Client: The target is a SnoaL-like domain-containing protein from Burkholderiaceae: MTLDEFTALHEISQTKYRYLRAVDTQDWELLRSCFTDDASVWYNQGKFTAEGPDNIIARLKAWFLPVVYSSHIALQPEIELTGPDTAKGTWRLQDIVHFKGPVPDPVRNLTGGEEITGAGYYYDDYRCVNGQWKIARTGYVRLFEQIARRAGRGDVEVKGVDERGVIKAA

The starting nanobody is: QVQLVESGGGLVRTGGSLRLSCAASGSTLKNYVVKWYRQAPGLQREWIATILPDGDAAYASSVEGRFTGSRENEETVYLYLNNLEPEDTAVYYCEVIDTDTFESYWGQGTQVTVSS

Backbone model:
């Protein structure tokens, strides 16, 4: 493995980490910067698909509107350089998402206060554009998910915490 | 309660265009996510578009490039249906979601019929 190849693997990983941070912080400009201009997504076994960064961002904005907190972690990458400017990656995914209100989701029937946890795999295509590695295609399958339905129960409380450790009101 | 009225449906030839409207009675939609759905006879309701308060929009692949959502004012959200085909025949519904409370409201629908 050459130094240039090792550097590419590092830069691809950095792009994936920024993508995940952008999702969890709802930083839509950062998220857009992670994609090629022709990027596409296929999330959740293909139940959520979008073509082009504008469409991807709009769909994600809508989905994340009721999200209080989320954490999407991808680890253990198996990255293959498939050409000088192309690569593929497989990542282990674990996530947790907390919802603050009723959500029209006929499959999951989310009414507010739910927590979704799950695990699966990302399958990504990457392309180097003007010296920057970007996501050309990303998608995931879930192996399982758990939905904790806590609305109105009061026995579990979810709070944000600032950088000084002070608990924030939701 | 918010009451929604869809309008603008009708009969149109293949290749024609229509403009659907979604409006709230006695209120604005400036702080609502607006989603469009359609339901053809005997089929399940299909999501087709989402229009965010800031005007960003997302579309199902079946309508992308032909349908366009627009926020031209604070009272009404439009869905422009272009290059219509007989397969687009359906009752079209809007759902609005309050961005503060996440309460959702549905209209009664407007019929679109596309003839050969």
């Amino acid at each position: 493995m050459t130094l240039d190849e090792f550097t590419a693997l590092h830069e691809i990983s950095q792009t994936k980490y920024r993508y995940l941070r952008a999702v969890d912080t709802q930083d839509w400009e950062l998220l857009r910067s992670c994609f090629t201009d022709d990027a596409s997504v296929w999330y959740n076994q293909g139940k959520f698909t979008a073509e082009g960064p504008d469409n991807i961002i709009a769909r994600l904005k809508a989905w994340f509107l009721p999200v209080v907190y989320s954490s999407h972690i991808a680890l253990q990458p198996e990255i293959e350089l498939t050409g000088p400017d192309t690569a593929k990656g497989t990542w282990r995914l674990q996530d947790i998402v907390h919802f603050k209100g009723p959500v029209p989701d006929p499959v999951r029937n989310l009414t507010g206060g739910e927590e979704i946890t799950g695990a699966g795999y990302y399958y990504d295509d990457y392309r180097c554009v003007n010296g920057q590695w970007k996501i050309a295609r990303t998608g995931y399958v879930r192996l399982f998910e758990q939905i904790a339905r806590r609305a109105g129960r009061g026995d579990v409380e979810v709070k944000g915490v600032d950088e000084r450790g002070v608990i924030k009101a939701a | 309660q918010v009451q929604l009225v869809e309008s603008g449906g009708g009969l149109v030839r293949t290749g024609g265009s229509l403009r659907l409207s979604c409006a709230a009675s006695g209120s604005t939609l400036k702080n609502y996510v607006v989603k469009w759905y359609r339901q053809a006879p005997g089929l399940q309701r299909e999501w087709i578009a989402t229009i965010l308060p800031d005007g960003d929009a997302a579309y199902a692949s079946s309508v992308e490039g032909r349908f366009t959502g627009s926020r031209e004012n604070e009272e009404t959200v439009y869905l422009y249906l272009n290059n219509l085909e007989p397969e687009d025949t359906a009752v079209y519904y809007c759902e609005v979601i309050d961005t503060d409370t996440f309460e959702s409201y549905w209209g009664q629908g407007t019929q679109v019929t596309v003839s050969s």

All structures and binding effects here are computed estimates that still need testing by experiment.

The first variant is D56E, in CDR2, where binder D56 forms a salt bridge with target K61. Should it bind worse than the starting sequence?

Consultant: Yes, it is predicted to bind worse, and no reliable binding pose emerges. Glutamate keeps the charge but is one carbon longer, which may misalign the salt bridge.

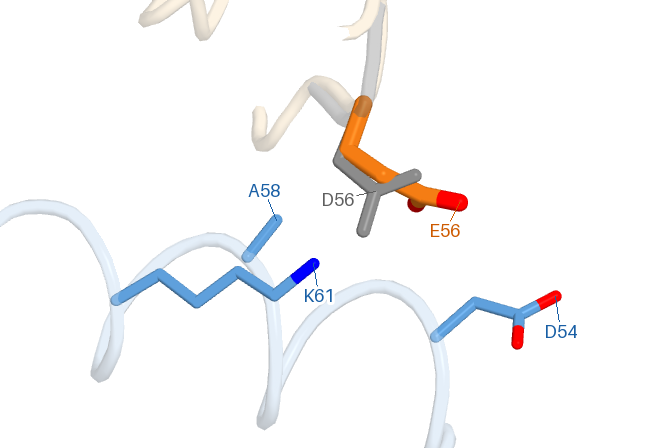
D56E is overlaid on the earlier pose, with the old side chain gray, the new one orange, and target D54, A58 and K61 blue. Throughout, dashed lines are the polar contacts of just the one model drawn; some don't hold up in repeat predictions, and the text doesn't count them.

Client: Binder L52, in CDR2, rests against target A58, K61 and A62. Is L52I affinity-enhancing, affinity-reducing or affinity-neutral?

Consultant: Affinity-reducing, by prediction, with no dependable pose. Isoleucine is similarly hydrophobic but branches closer to the backbone, so shape probably matters against this target helix.

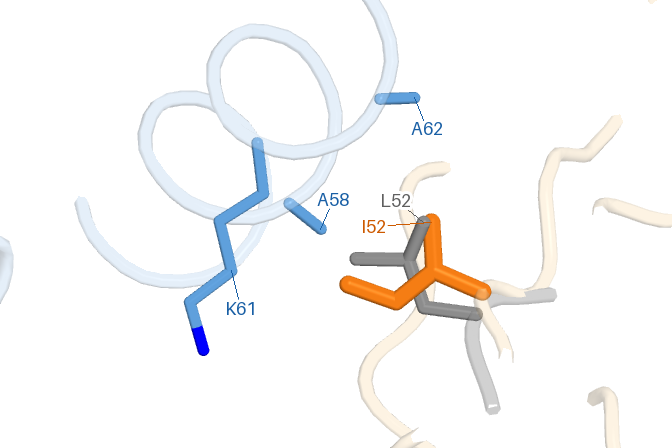
L52I is shown beside target A58, K61 and A62.

Client: L52Q/F102I changes that leucine and CDR3's F102, which contacts target L65, P66, K100, G101 and P102. Does it compromise binding?

Consultant: Yes, predicted binding weakens, and the binder's placement becomes uncertain. Making one contact polar and removing the other's aromatic ring could each cost packing.

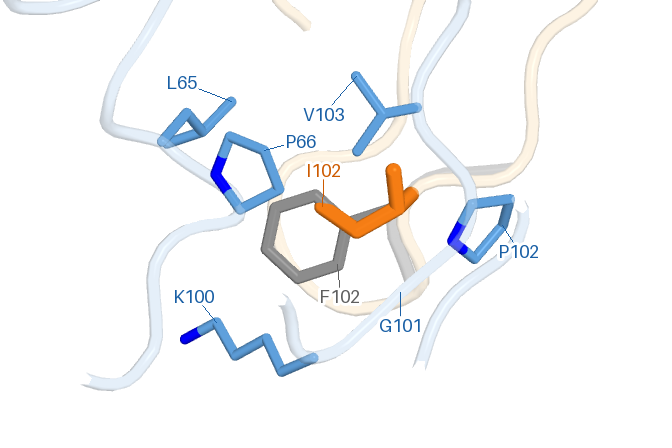
F102I is overlaid on the earlier pose near target L65, P66 and K100 through V103.

Client: Binder V33, in CDR1, touches target L65, while Y59, in CDR2, has a backbone hydrogen bond to target N55. Should V33Q/Y59S bind worse?

Consultant: No, it is predicted to bind better, and becomes the parent sequence. Q33 still meets target L65, and S59 keeps the backbone bond, which evidently needs no tyrosine ring. Glutamine's longer reach might help, but neither mutation can be credited separately.

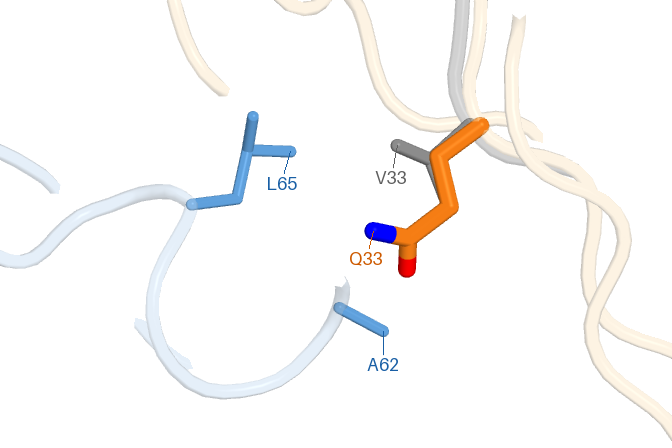
V33Q is shown with target A62 and L65.

Client: Categorise D56E/A57L/S59G. In the binder, D56 pairs with target K61, A57 only grazes target D54, N55 and A58, and S59 bonds to target N55.

Consultant: Strongly affinity-reducing in the predictions, with no credible pose. Besides the longer acid, leucine adds bulk and glycine adds flexibility, and any of these could unsettle CDR2.

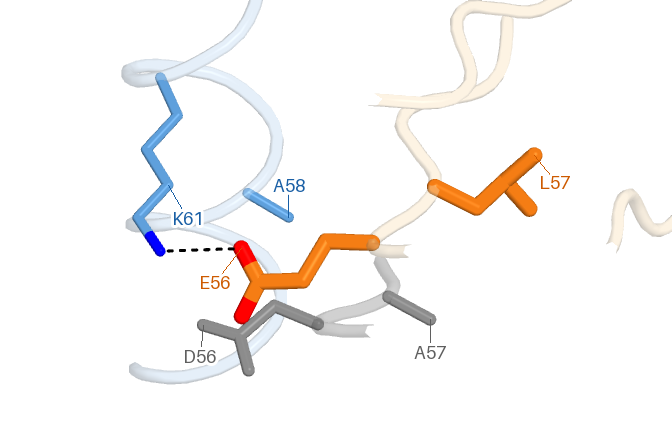
D56E and A57L are shown near target A58 and K61.

Client: Binder Q33 lies against target L65, and T50, in CDR2, just brushes target A62. Does Q33P/T50H compromise binding?

Consultant: Yes, computed binding falls sharply, and the complex is poorly defined. Proline may distort the backbone at the end of CDR1, while histidine may be too large for the space beside the target helix.

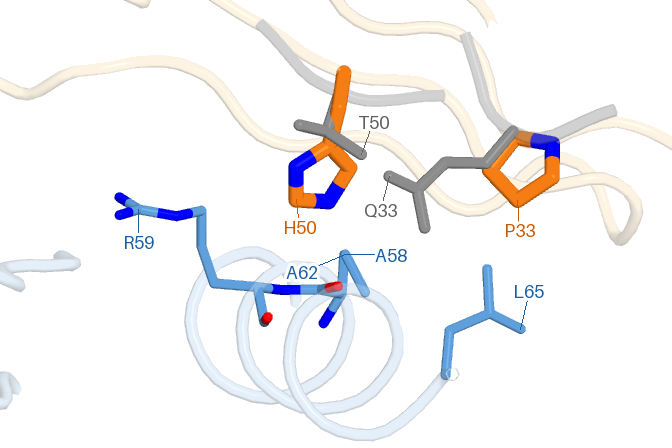
Q33P and T50H are overlaid on the earlier pose near target A58, R59, A62 and L65.

Client: In the parent sequence, L52 meets target A58, K61 and A62, and F102 meets target P66, K100, G101 and P102. Should L52S/F102Y bind worse?

Consultant: Yes, far worse by prediction, without a trustworthy pose. Serine gives up most of leucine's nonpolar surface, and tyrosine adds a hydroxyl that the target loops may not accommodate. Either could be responsible.

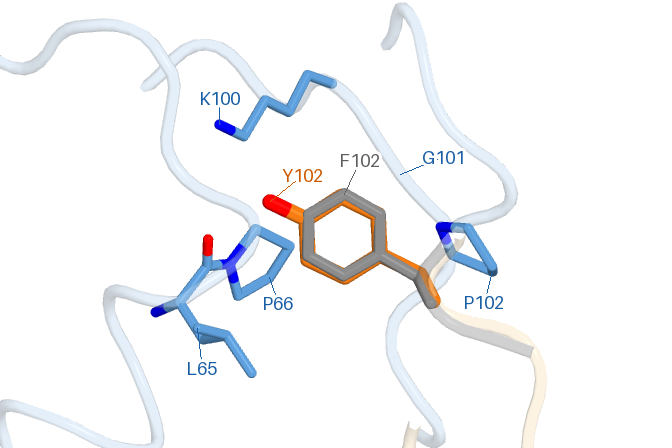
F102Y is overlaid on the earlier pose beside target L65, P66, K100, G101 and P102.

Client: How would you categorise D56E alone, now that the parent sequence carries V33Q/Y59S? Binder D56 still pairs with target K61.

Consultant: As strongly affinity-reducing in the predictions. The binder again has no settled placement, suggesting that those two mutations do nothing to accommodate the longer acid.

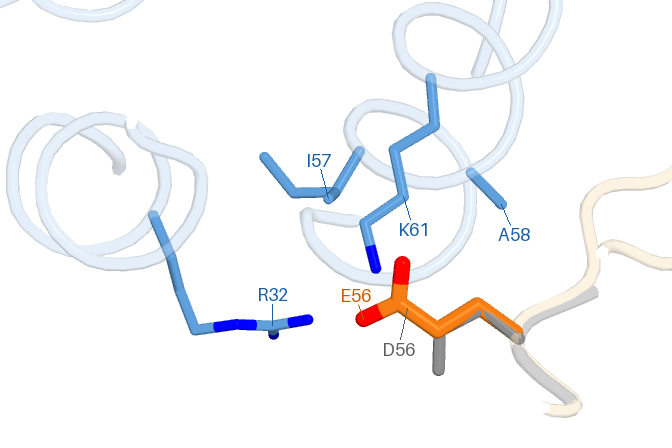
D56E is overlaid on the earlier pose near target R32, I57, A58 and K61.

Client: Does L52Q/E95R/F102L compromise binding? Binder L52 sits on the target helix and F102 on the target loops, while E95, in CDR3, has no consistent contact.

Consultant: Yes, a large loss is expected, and no pose is convincing. Two packing residues change alongside a charge reversal, so the cause is unclear, though lost hydrophobic fit is plausible.

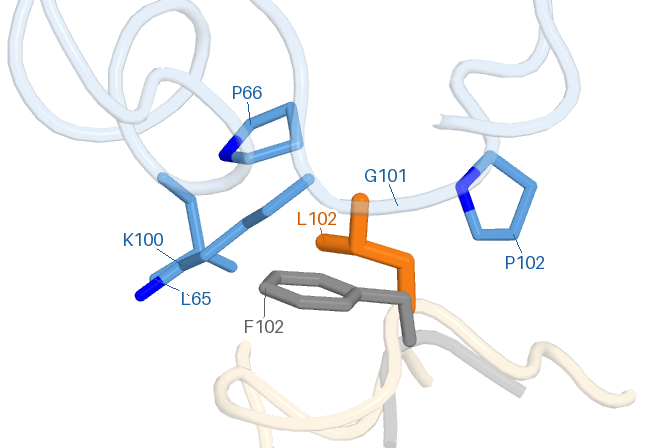
F102L is overlaid on the earlier pose beside target L65, P66, K100, G101 and P102.

Client: Binder T99, in CDR3, touches target L65. Should T99K bind worse than the parent sequence?

Consultant: Yes, it is predicted to be worse, with an uncertain pose. A long, charged lysine is probably a poorer neighbour for leucine than compact threonine with its methyl group.

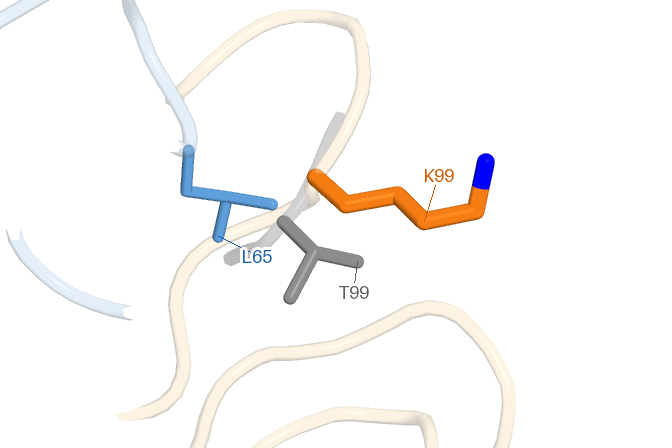
T99K is shown beside target L65.

Client: Categorise L52I/T101R/F102Y. In the binder, L52 lies against target A58, K61 and A62, T101 in CDR3 has no lasting target contact, and F102 meets target P66, K100, G101 and P102.

Consultant: Strongly affinity-reducing, as computed, and the binder cannot be placed reliably. L52I is unfavourable alone in the starting sequence, so its altered shape probably contributes. The added charge and hydroxyl may also matter, but no variant isolates either.

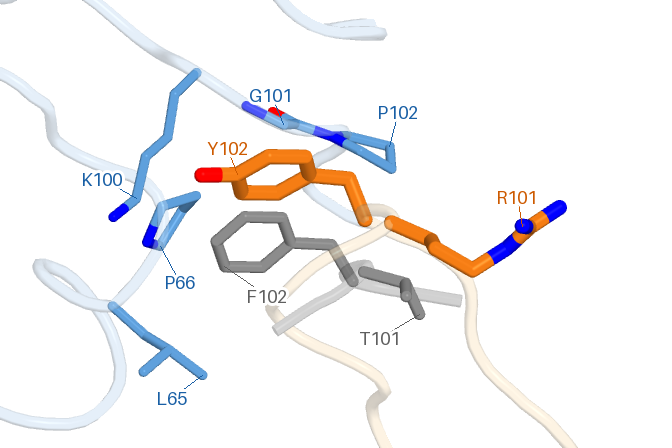
F102Y and T101R are overlaid on the earlier pose near target L65, P66, K100, G101 and P102.

Client: Binder S59 makes the backbone hydrogen bond to target N55. Does S59W compromise binding?

Consultant: No, it is a predicted improvement, so it joins the parent sequence. W59 keeps the same bond, as tyrosine and serine both do. The ring gains no clear target contact, so the contacts leave this improvement unexplained.

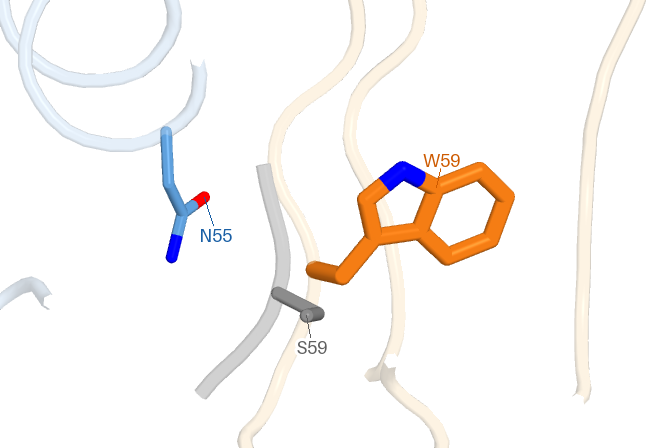
S59W is shown with target N55.

Client: With W59 in place and binder D56 still bridging to target K61, should D56E bind worse than the parent sequence?

Consultant: Yes, predicted binding is much weaker, and no reliable pose appears. In this arrangement of the interface, the shorter aspartate still seems to fit better.

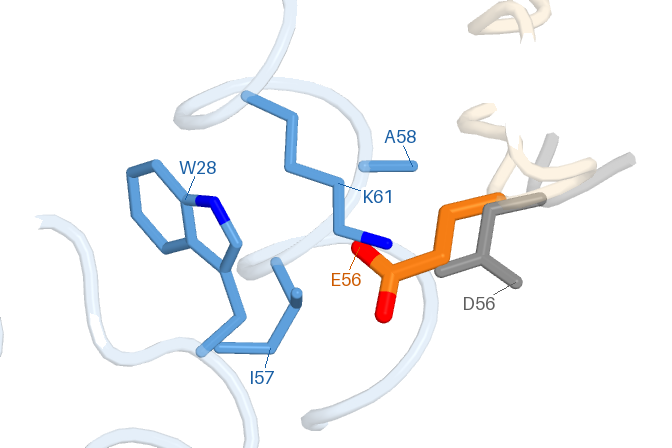
D56E is overlaid on the earlier pose near target W28, I57, A58 and K61.

Client: Which category does T99K fall into with this parent sequence, where binder T99 still contacts target L65?

Consultant: It is expected to be affinity-reducing. Here the complex can be placed, but K99 makes no lasting contact with the target. That supports the idea that threonine supplies useful packing against target L65.

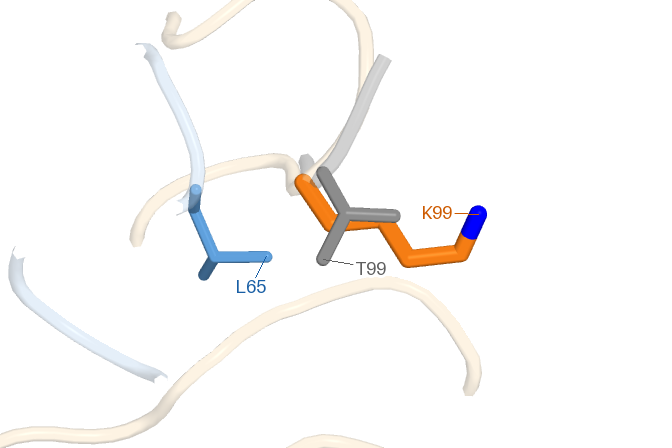
T99K is shown next to target L65.

Client: Binder T50 lightly touches target A62, and binder D54, also in CDR2, forms another salt bridge with target K61. Does T50H/D54N compromise binding?

Consultant: Yes, severely by prediction, with no well-defined complex. Asparagine removes a charge facing the lysine, and histidine may crowd the helix. Both variants containing T50H fare badly, but neither isolates it.

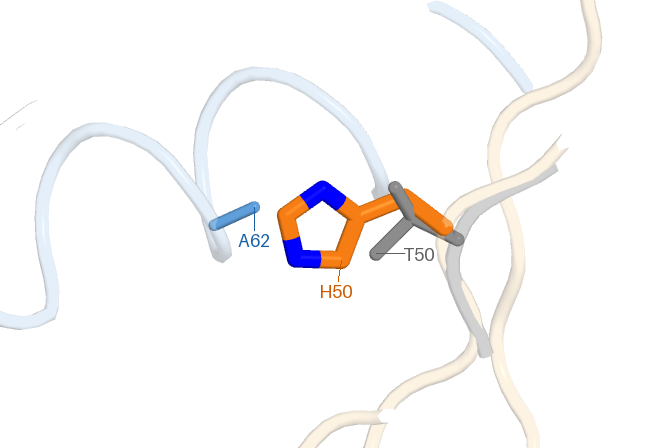
T50H is overlaid on the earlier pose beside target A62.

Client: Binder K30, in CDR1, has no persistent target contact. Should K30S bind worse?

Consultant: No, its predicted binding roughly matches the parent sequence, which stays unchanged. S30 also makes no stable contact, which probably explains why the swap matters so little.

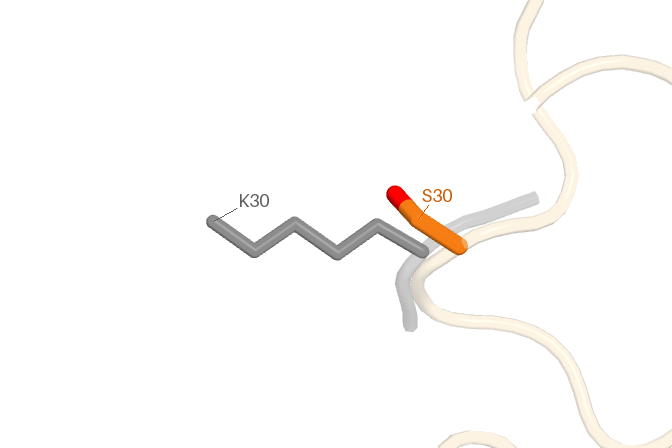
K30S is shown with no target residue close enough to draw.

Client: How would you categorise K30S/K35R/D56E? Binder K30 is off the interface, K35 in CDR1 only grazes target P104, and D56 pairs with target K61.

Consultant: It is predicted to be strongly affinity-enhancing, and becomes the parent sequence. R35 hydrogen-bonds to the backbone of target P102 and lies against V103 and P104. E56 keeps the bridge to target K61, and S30 remains uninvolved.

The pose also shifts. Binder W47, T50 and I97 gain contacts with target P104, A62 and L65, respectively. Meanwhile, binder D54 loses its bridge to target K61, L52 leaves target A58, and F102 leaves target G101.

Arginine's broad, hydrogen-bonding end may anchor the target loop, and the shift may make room for a glutamate that is unfavourable alone. That is an inference, since no variant isolates K35R.

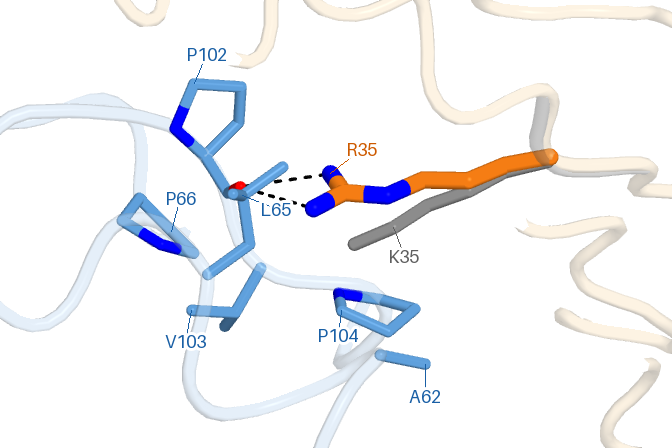
K35R is shown with the old binder overlaid on the new pose, near target A62, L65, P66, P102, V103 and P104.

Client: Binder S104, in CDR3, rests against target P102. Does S104M compromise binding?

Consultant: Yes, modelled binding is weaker. M104 still touches target P102, and binder L52 and F102 regain target A58 and G101. However, R35 loses its hydrogen bond to target P102, W47 loses target P104, and Q33 loses target L65. The larger methionine may push the binder out of its favourable arrangement.

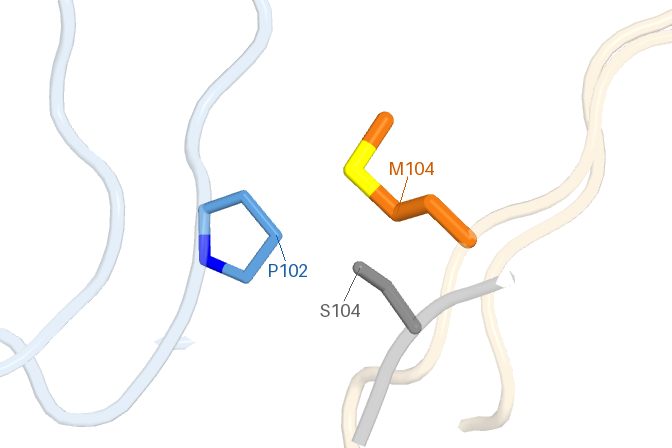
S104M is shown beside target P102.

Client: Which design is best overall?

Consultant: The one carrying K30S/V33Q/K35R/D56E/Y59W relative to the start. It is predicted to bind far better than the starting nanobody, with a confidently modelled interface.

Its sequence is: QVQLVESGGGLVRTGGSLRLSCAASGSTLSNYQVRWYRQAPGLQREWIATILPDGEAAWASSVEGRFTGSRENEETVYLYLNNLEPEDTAVYYCEVIDTDTFESYWGQGTQVTVSS

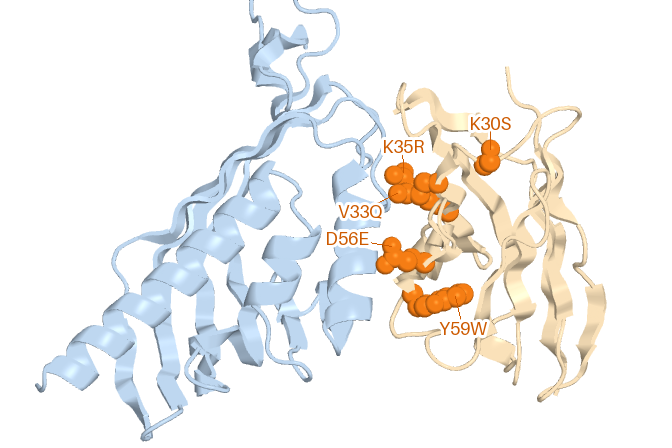
The whole final complex is shown with the target pale blue, the binder pale orange, and side chains that differ from the start as orange spheres.

Client: What does this target want from a binder?

Consultant: The predictions favor a binder that holds both the target helix from A58 to L65 and the loop from K100 to P104.

Along the helix, they favor leucine at binder position 52 and an acid at 56 facing target K61. Aspartate suits the earlier pose, while glutamate is favored only together with K30S/K35R. The binder's small T50 and A58 also sit against this helix, and its Q33, I97, T99 and F102 gather around target L65.

At the loop, the best design uses arginine at binder position 35 to reach the target backbone, a small serine at 104 against target P102, and phenylalanine at 102 against target K100. Framework W47 spans both regions, touching target R59 and P104. Tryptophan is favored over serine at binder position 59, although it is not among the final contacts, and position 30 accepts lysine or serine.

The predictions argue against isoleucine at binder position 52, lysine at 99, methionine at 104 and D56E alone. Polar residues at 52, histidine at 50 and replacements for F102 also look unfavourable, though that evidence comes only from combined mutations. Even substitutions that preserve charge or hydrophobicity seem to need a length and shape that suit the pose.